The target is an ADP ribosyltransferase domain-containing protein from Mycobacteriales.

Target sequence: MVDYTGDGHKRINQWLRRGQVPVEPAVAAKVKDIDAVLATNPLAQPTVLTRTIDMQETFKIARGEDLSKIVGTQRTELGYMSTTRLPGGGSTREYKAPVRLAIHAPAGVPAAAIEDISVYPGQGEILLGRGLRYLVTTAAYDAKIGMWRATIEVA

Starting binder sequence: MLSEKFDKAKSEDEALELLKILKDNAIDYLKKKGLDSIDVIWDVRGQAAKKANAVFKNTDISKQRKYLYEFLSEIKKIFKKNGPSQYDEALKV

This is the structural model for those sequences.
Amino acid sequence: MVDYTGDGHKRINQWLRRGQVPVEPAVAAKVKDIDAVLATNPLAQPTVLTRTIDMQETFKIARGEDLSKIVGTQRTELGYMSTTRLPGGGSTREYKAPVRLAIHAPAGVPAAAIEDISVYPGQGEILLGRGLRYLVTTAAYDAKIGMWRATIEVA
Amino acid sequence: MLSEKFDKAKSEDEALELLKILKDNAIDYLKKKGLDSIDVIWDVRGQAAKKANAVFKNTDISKQRKYLYEFLSEIKKIFKKNGPSQYDEALKV
């Protein structure tokens, strides 16, 4: 878990999102260890979590375009999702086209509260297992916060 | 027949309510038939979400009514792909 909460998490998620190619035994070993930890602590109840993402990086929708076109699509996040219980999500300043994502995760989703070992403690951070399938249920621009909001429902 | 109500919808709220009823009836029918895998249920819910979004984005009631017929057409495709062709039962309220 320590390796995931440091700067190494980007390499792990990039490798996963590429479909685990080329073969990288050291990254694969870390993924195995992370999966094992997450499997021991699945969500006990349906939980609503938040995450900030970049519209272009995550959904391949260009800045200024209508994100609502992804509504009703089924997708898979091949990497791990860092989320928070805080309804406002995390900071949005590092994203050029931020989207506030509400994640409805059912009981049984592999998860770990990583707040105590996170680089940014106090943010209520919860790491969700990789490879989660989800349905995009809503997406609308929220003029009050100056960004898109979207809702997904995890299998 | 629920489809007989489509041309009588007079507002966005009425169109959205009919869409929800059709979605719920389709899901209930699939559950009754044991055809309710997450993939099939999400196909129905995904189409419902797409049509609800279309209704929100278009204030022309005749187009909003057309989206109801389009959703019914998508439901029939999902049923045909996954099971028996008894579509009339799913439309009952």

All structures and binding outcomes here are computed predictions, with no experimental measurements behind them.

In the starting binder, W42 on helix 3 packs against the target's Q74, R133, Y134, L135, V154 and A155. Following W42F, how does the binder compare with the reference, meaning the best design so far?

Prediction: It binds better and becomes the reference. F42 keeps the contacts with Q74, Y134, L135 and A155 but gives up R133 and V154. The binder's I38 now packs against target A155, while its N53 loses a hydrogen bond to target S68. The smaller aromatic ring may let the helix settle more closely against the target's strands.

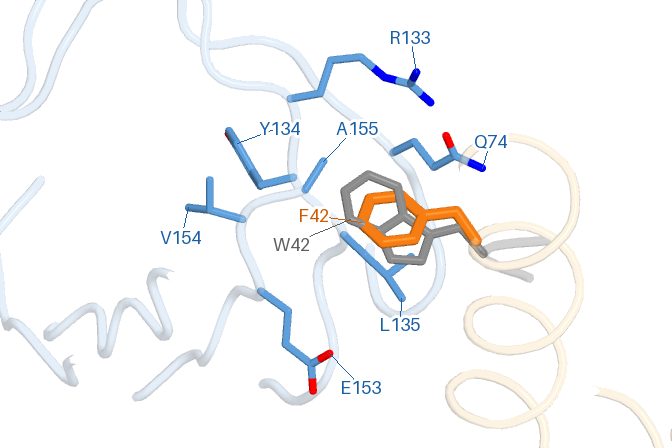
W42F, with the old side chain in gray, the new one in orange and target residues, including Q74, Y134, L135 and A155, in blue. Only one of the repeated predictions is pictured each time, with dashes for its possible hydrogen bonds; only those that persist from model to model count as bonds in the text.

On binder helix 3, D43 hydrogen-bonds to target Q74, R45 forms a salt bridge with E153, and N53 rests against V71. Are D43A, R45K and N53V together expected to be affinity-enhancing or affinity-reducing?

Prediction: Expected to be enhancing, and all three carry forward. A43 only grazes Q74, K45 keeps the salt bridge, and V53 still packs against V71. The binder's F42 also gains a contact with E153. Valine plausibly suits the nonpolar V71 better than asparagine does, though no single substitution can be credited.

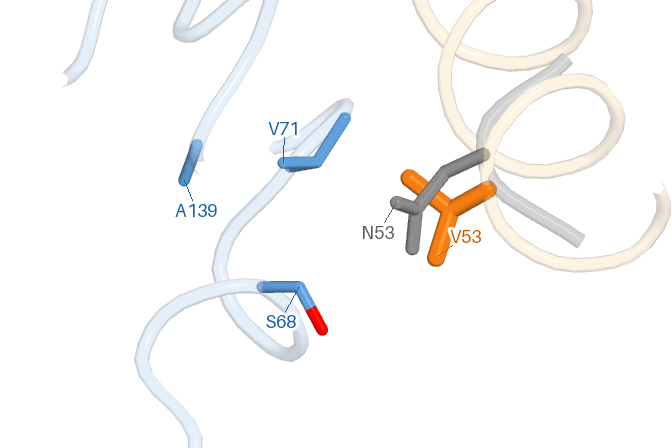
N53V beside target S68, V71 and A139.

The binder's K45 pairs with target E153, and its K50 lies against G72. Would it bind better or worse after K45R and K50L?

Prediction: Much worse, with no reliable bound arrangement. Arginine at 45 pairs with E153 in the earlier designs, so suspicion falls more on K50L, which replaces a long, charged side chain with a shorter, branched, nonpolar one.

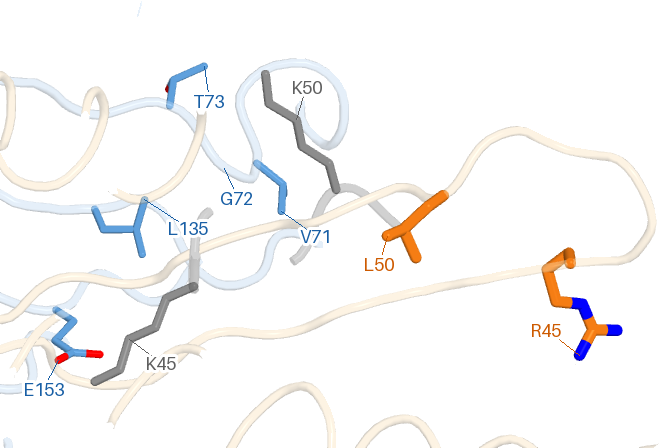
K45R and K50L laid onto the reference pose, near target G72, L135 and E153.

Binder G46 sits just within reach of target G72 and L135, A49 packs against T137, and K57 makes a salt bridge with D66 and a hydrogen bond to S68. Following G46L, A49V and K57N, how does the variant compare with the reference?

Prediction: It binds far worse, and its placement on the target is uncertain. Larger side chains at 46 and 49 may hold the helix away from the strands, while asparagine lacks the charge for a salt bridge with D66. Any of these could be responsible.

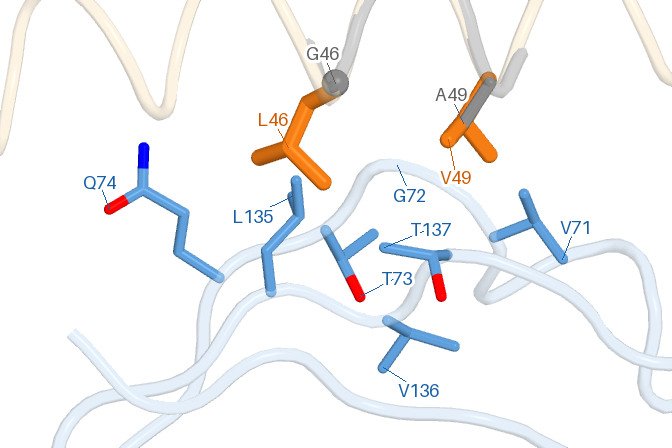
G46L and A49V overlaid on the reference pose, with target G72, L135 and T137.

The binder's F42 contacts target Q74, Y134, L135, E153 and A155, with its K45 also reaching E153. Is the combination of F42L and K45T expected to enhance or reduce affinity?

Prediction: Expected to reduce it sharply, leaving no well-defined complex. Leucine is hydrophobic but lacks the ring's broad, flat face, and threonine is short and uncharged. The variant probably weakens both the packing and the neighboring charge pairing.

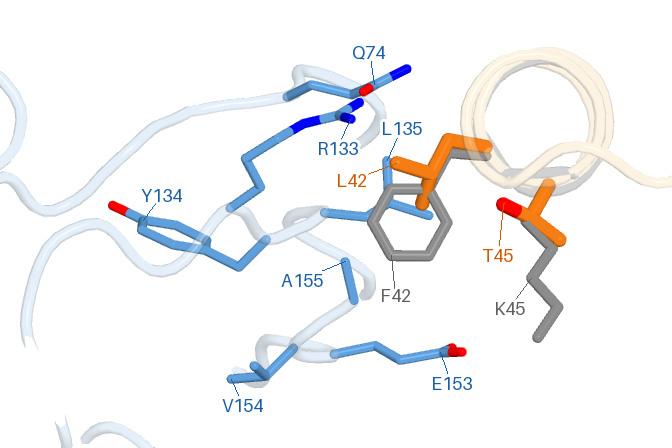
F42L and K45T on the reference pose, near target Y134, L135 and E153.

Binder F42 covers the patch around target Y134 and L135, and A49 meets T137 two helical turns along. Would binding be better or worse after F42Q and A49H?

Prediction: Much worse, with no dependable docking position. Glutamine puts a polar amide where the ring packs, and histidine may be too bulky for the space beside T137. Their separate effects are unknown.

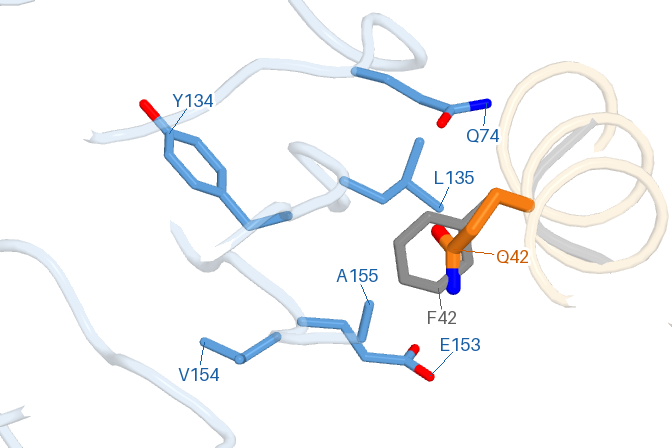
F42Q on the reference pose, beside target Q74, Y134, L135 and A155.

Near one end of the interface, binder I38 packs against target A155 and D39 forms a salt bridge with R133. Following I38L and D39G, how does binding compare with the reference?

Prediction: It is far weaker, and the binder has no clear placement. Glycine removes the charge that complements R133 and tends to loosen a helix. That seems the likelier cause, although leucine's different branching could also disturb the fit against A155.

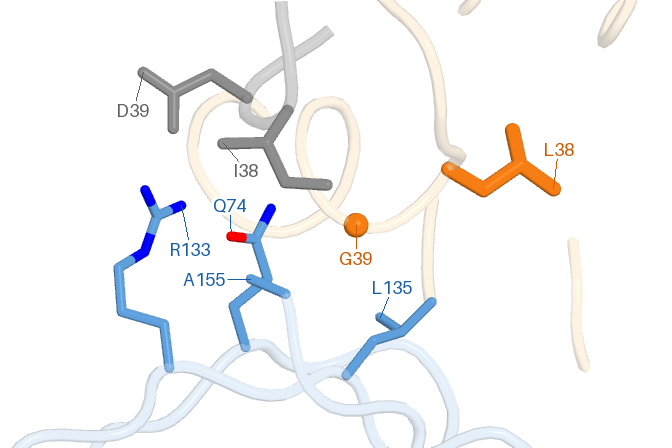
I38L and D39G overlaid on the reference pose, near target R133 and A155.

The binder's K50 packs against target G72. Is K50A on its own expected to be affinity-enhancing or affinity-reducing?

Prediction: Expected to be strongly reducing, with no trustworthy bound structure. This substitution alone is enough to undo the modelled interface. Glycine leaves the target's backbone exposed, and lysine may lie across it in a way that alanine cannot. Since the variant with leucine here also fares badly, reach or positive charge may matter more than hydrophobicity.

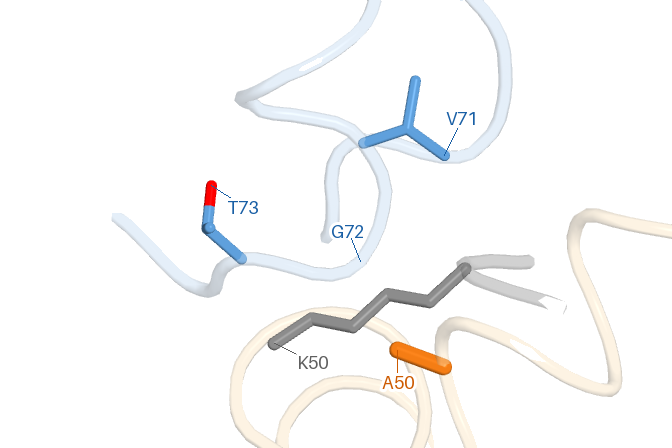
K50A on the reference pose, beside target V71, G72 and T73.

E12 and I27, on binder helix 2, make no lasting contact with the target. Would the binder bind better or worse after E12K and I27V?

Prediction: Far worse, and the complex is no longer well defined. Interface contacts do not explain this. The charge reversal or the smaller hydrophobic side chain might affect the binder's own fold. The modelled complex may also be easily upset, which argues for caution in interpreting the other large losses.

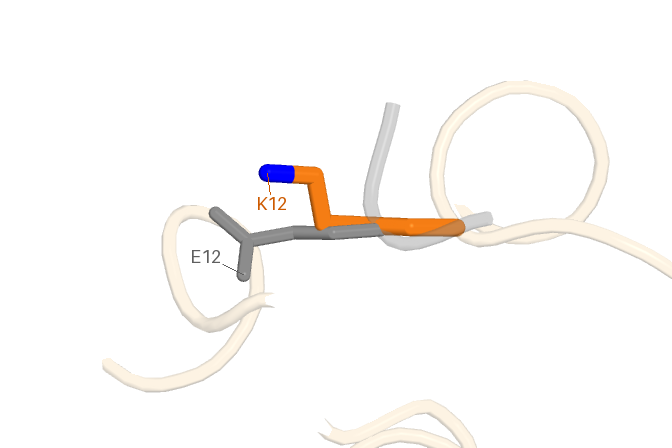
E12K on the reference pose, with no target residue close enough to show.

Binder I38 touches target A155, F42 covers the patch around L135, and K45 pairs with E153. Following I38T, F42M and K45E, how does the variant compare with the reference?

Prediction: It binds much worse, without a convincing position on the target. Glutamate at 45 would face a like charge in E153. Threonine offers less nonpolar surface than isoleucine, and flexible methionine may substitute poorly for a rigid ring, so the loss could have several sources.

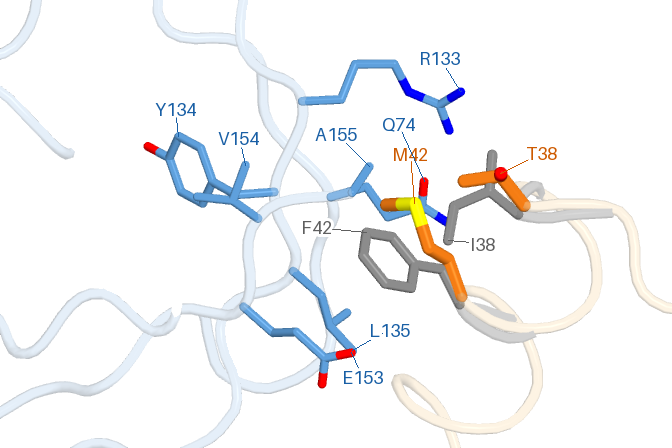
I38T and F42M overlaid on the reference pose, with target Y134, L135 and A155.

The binder's D39 pairs with target R133, one turn from where F42 packs against Y134 and L135. Are D39R and F42E expected to enhance or reduce affinity?

Prediction: Expected to reduce it greatly, and no reliable complex emerges. Arginine at 39 probably repels R133. Glutamate at 42 would put a negative charge on a partly nonpolar patch, close to the target's acidic E153.

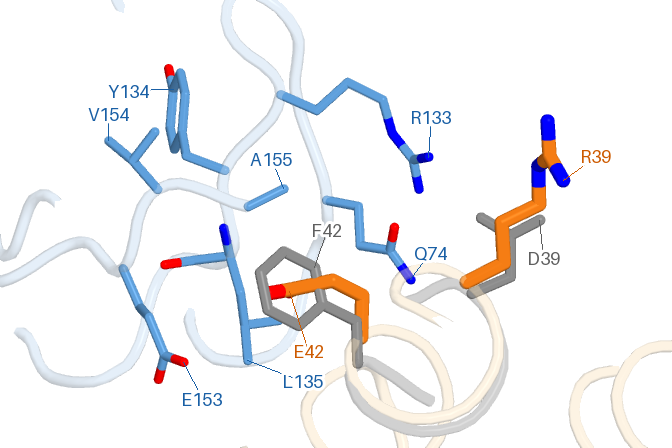
D39R and F42E on the reference pose, near target R133, L135 and E153.

Binder F42 lies against the patch around target L135, and K50 against G72. Would binding be better or worse after F42L and K50E?

Prediction: Much worse, with the bound arrangement unresolved. Glutamate is shorter than lysine and opposite in charge. Because K50A alone causes a large predicted loss, losing the lysine may suffice here too, so this variant says little about leucine at 42.

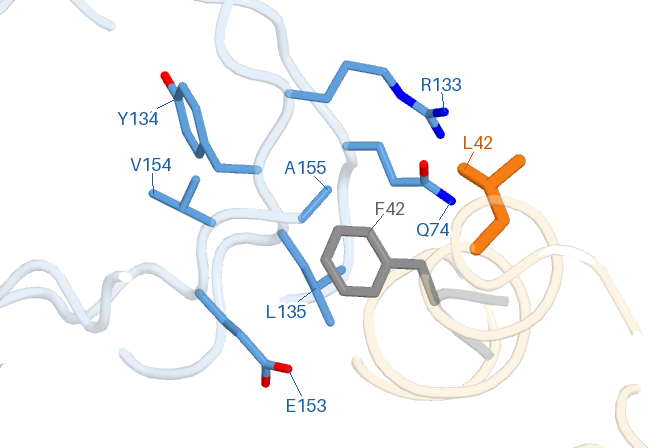
F42L laid onto the reference pose, beside target Y134, L135 and A155.

The binder's F42 packs against target residues including L135 and E153, while A49 contacts T137. Following F42E and A49I, how does the binder compare with the reference?

Prediction: It binds far worse and finds no well-supported position. Burying glutamate is probably costly, and isoleucine may crowd T137. Valine, histidine and isoleucine at 49 all appear in poor variants, which fits a tight space, but each comes with other substitutions.

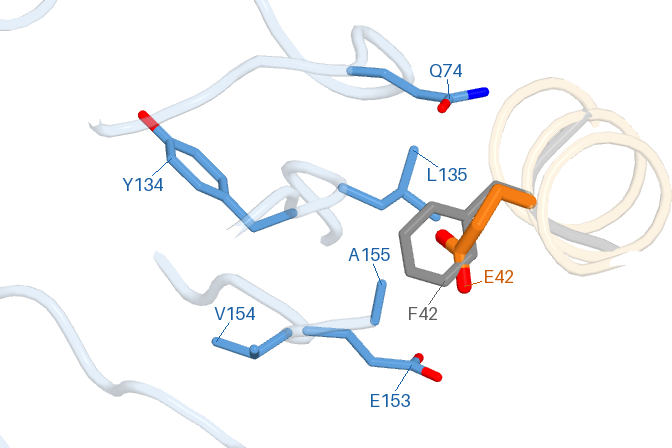
F42E on the reference pose, near target Q74, L135 and E153.

Neither L22 on binder helix 2 nor F56 on helix 3 touches the target consistently. Is the pair L22A and F56S expected to be affinity-enhancing or affinity-reducing?

Prediction: Expected to be enhancing, and this variant becomes the reference. A22 and S56 make no lasting target contact either, so direct interactions do not account for the gain. Trimming these large hydrophobic side chains might adjust how the binder presents helix 3.

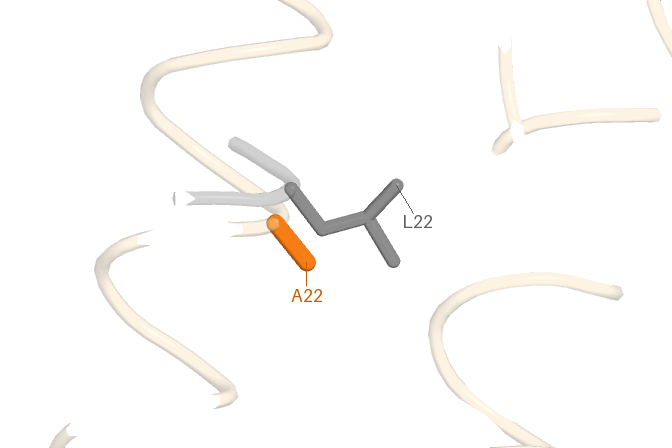
L22A, with no target residue near enough to be drawn.

L30 on binder helix 2 and L68 on helix 4 have no persistent target contacts. Would the binder bind better or worse after L30A and L68G?

Prediction: Neither, it should be similar, so the reference stays. The new residues also stay clear of the target. Modelled binding seems not to depend on these leucines, though that says little about their value to the binder's stability.

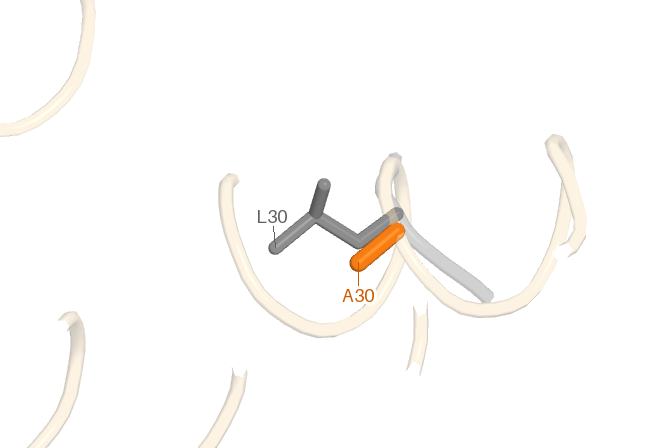
L30A, with no target residue within the view.

The best design overall carries L22A, W42F, D43A, R45K, N53V and F56S. It is predicted to bind far better than the starting binder, with a well-defined interface.

Final binder sequence: MLSEKFDKAKSEDEALELLKIAKDNAIDYLKKKGLDSIDVIFAVKGQAAKKAVAVSKNTDISKQRKYLYEFLSEIKKIFKKNGPSQYDEALKV

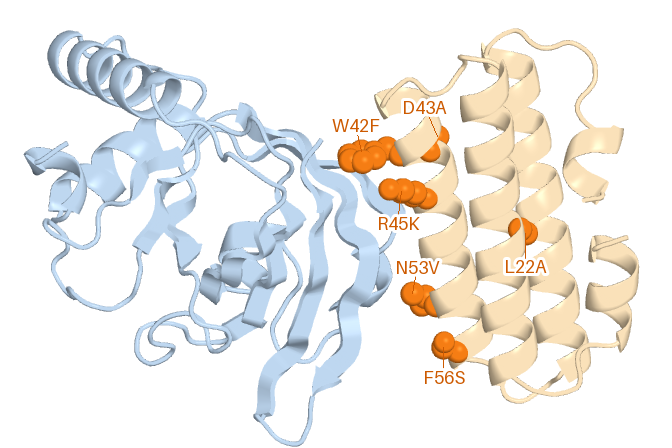
The final complex, with the target in pale blue, the binder in pale orange and the side chains that differ from the start as orange spheres.

The predictions favor a single helix laid along the target's strands and adjoining loops. At binder position 42 they prefer phenylalanine over tryptophan, packed against target Q74, Y134, L135, E153 and A155. Nonpolar I38 and V53 meet target A155 and V71, and the small G46 and A49 probably allow a close approach near L135 and T137. Complementary charges line this face: an acid at binder 39 for target R133, lysine at 45 for E153, and lysine at 57 for D66, with a hydrogen bond to S68. Binder position 50 favors lysine against target G72.

The predictions argue against shortening K50 to alanine and, less directly, against nonaromatic residues at 42, added bulk at 46 or 49, and removing or reversing the paired charges, all of which are seen only in combination. Substitutions away from the interface can shift predicted binding in either direction, so they also need checking.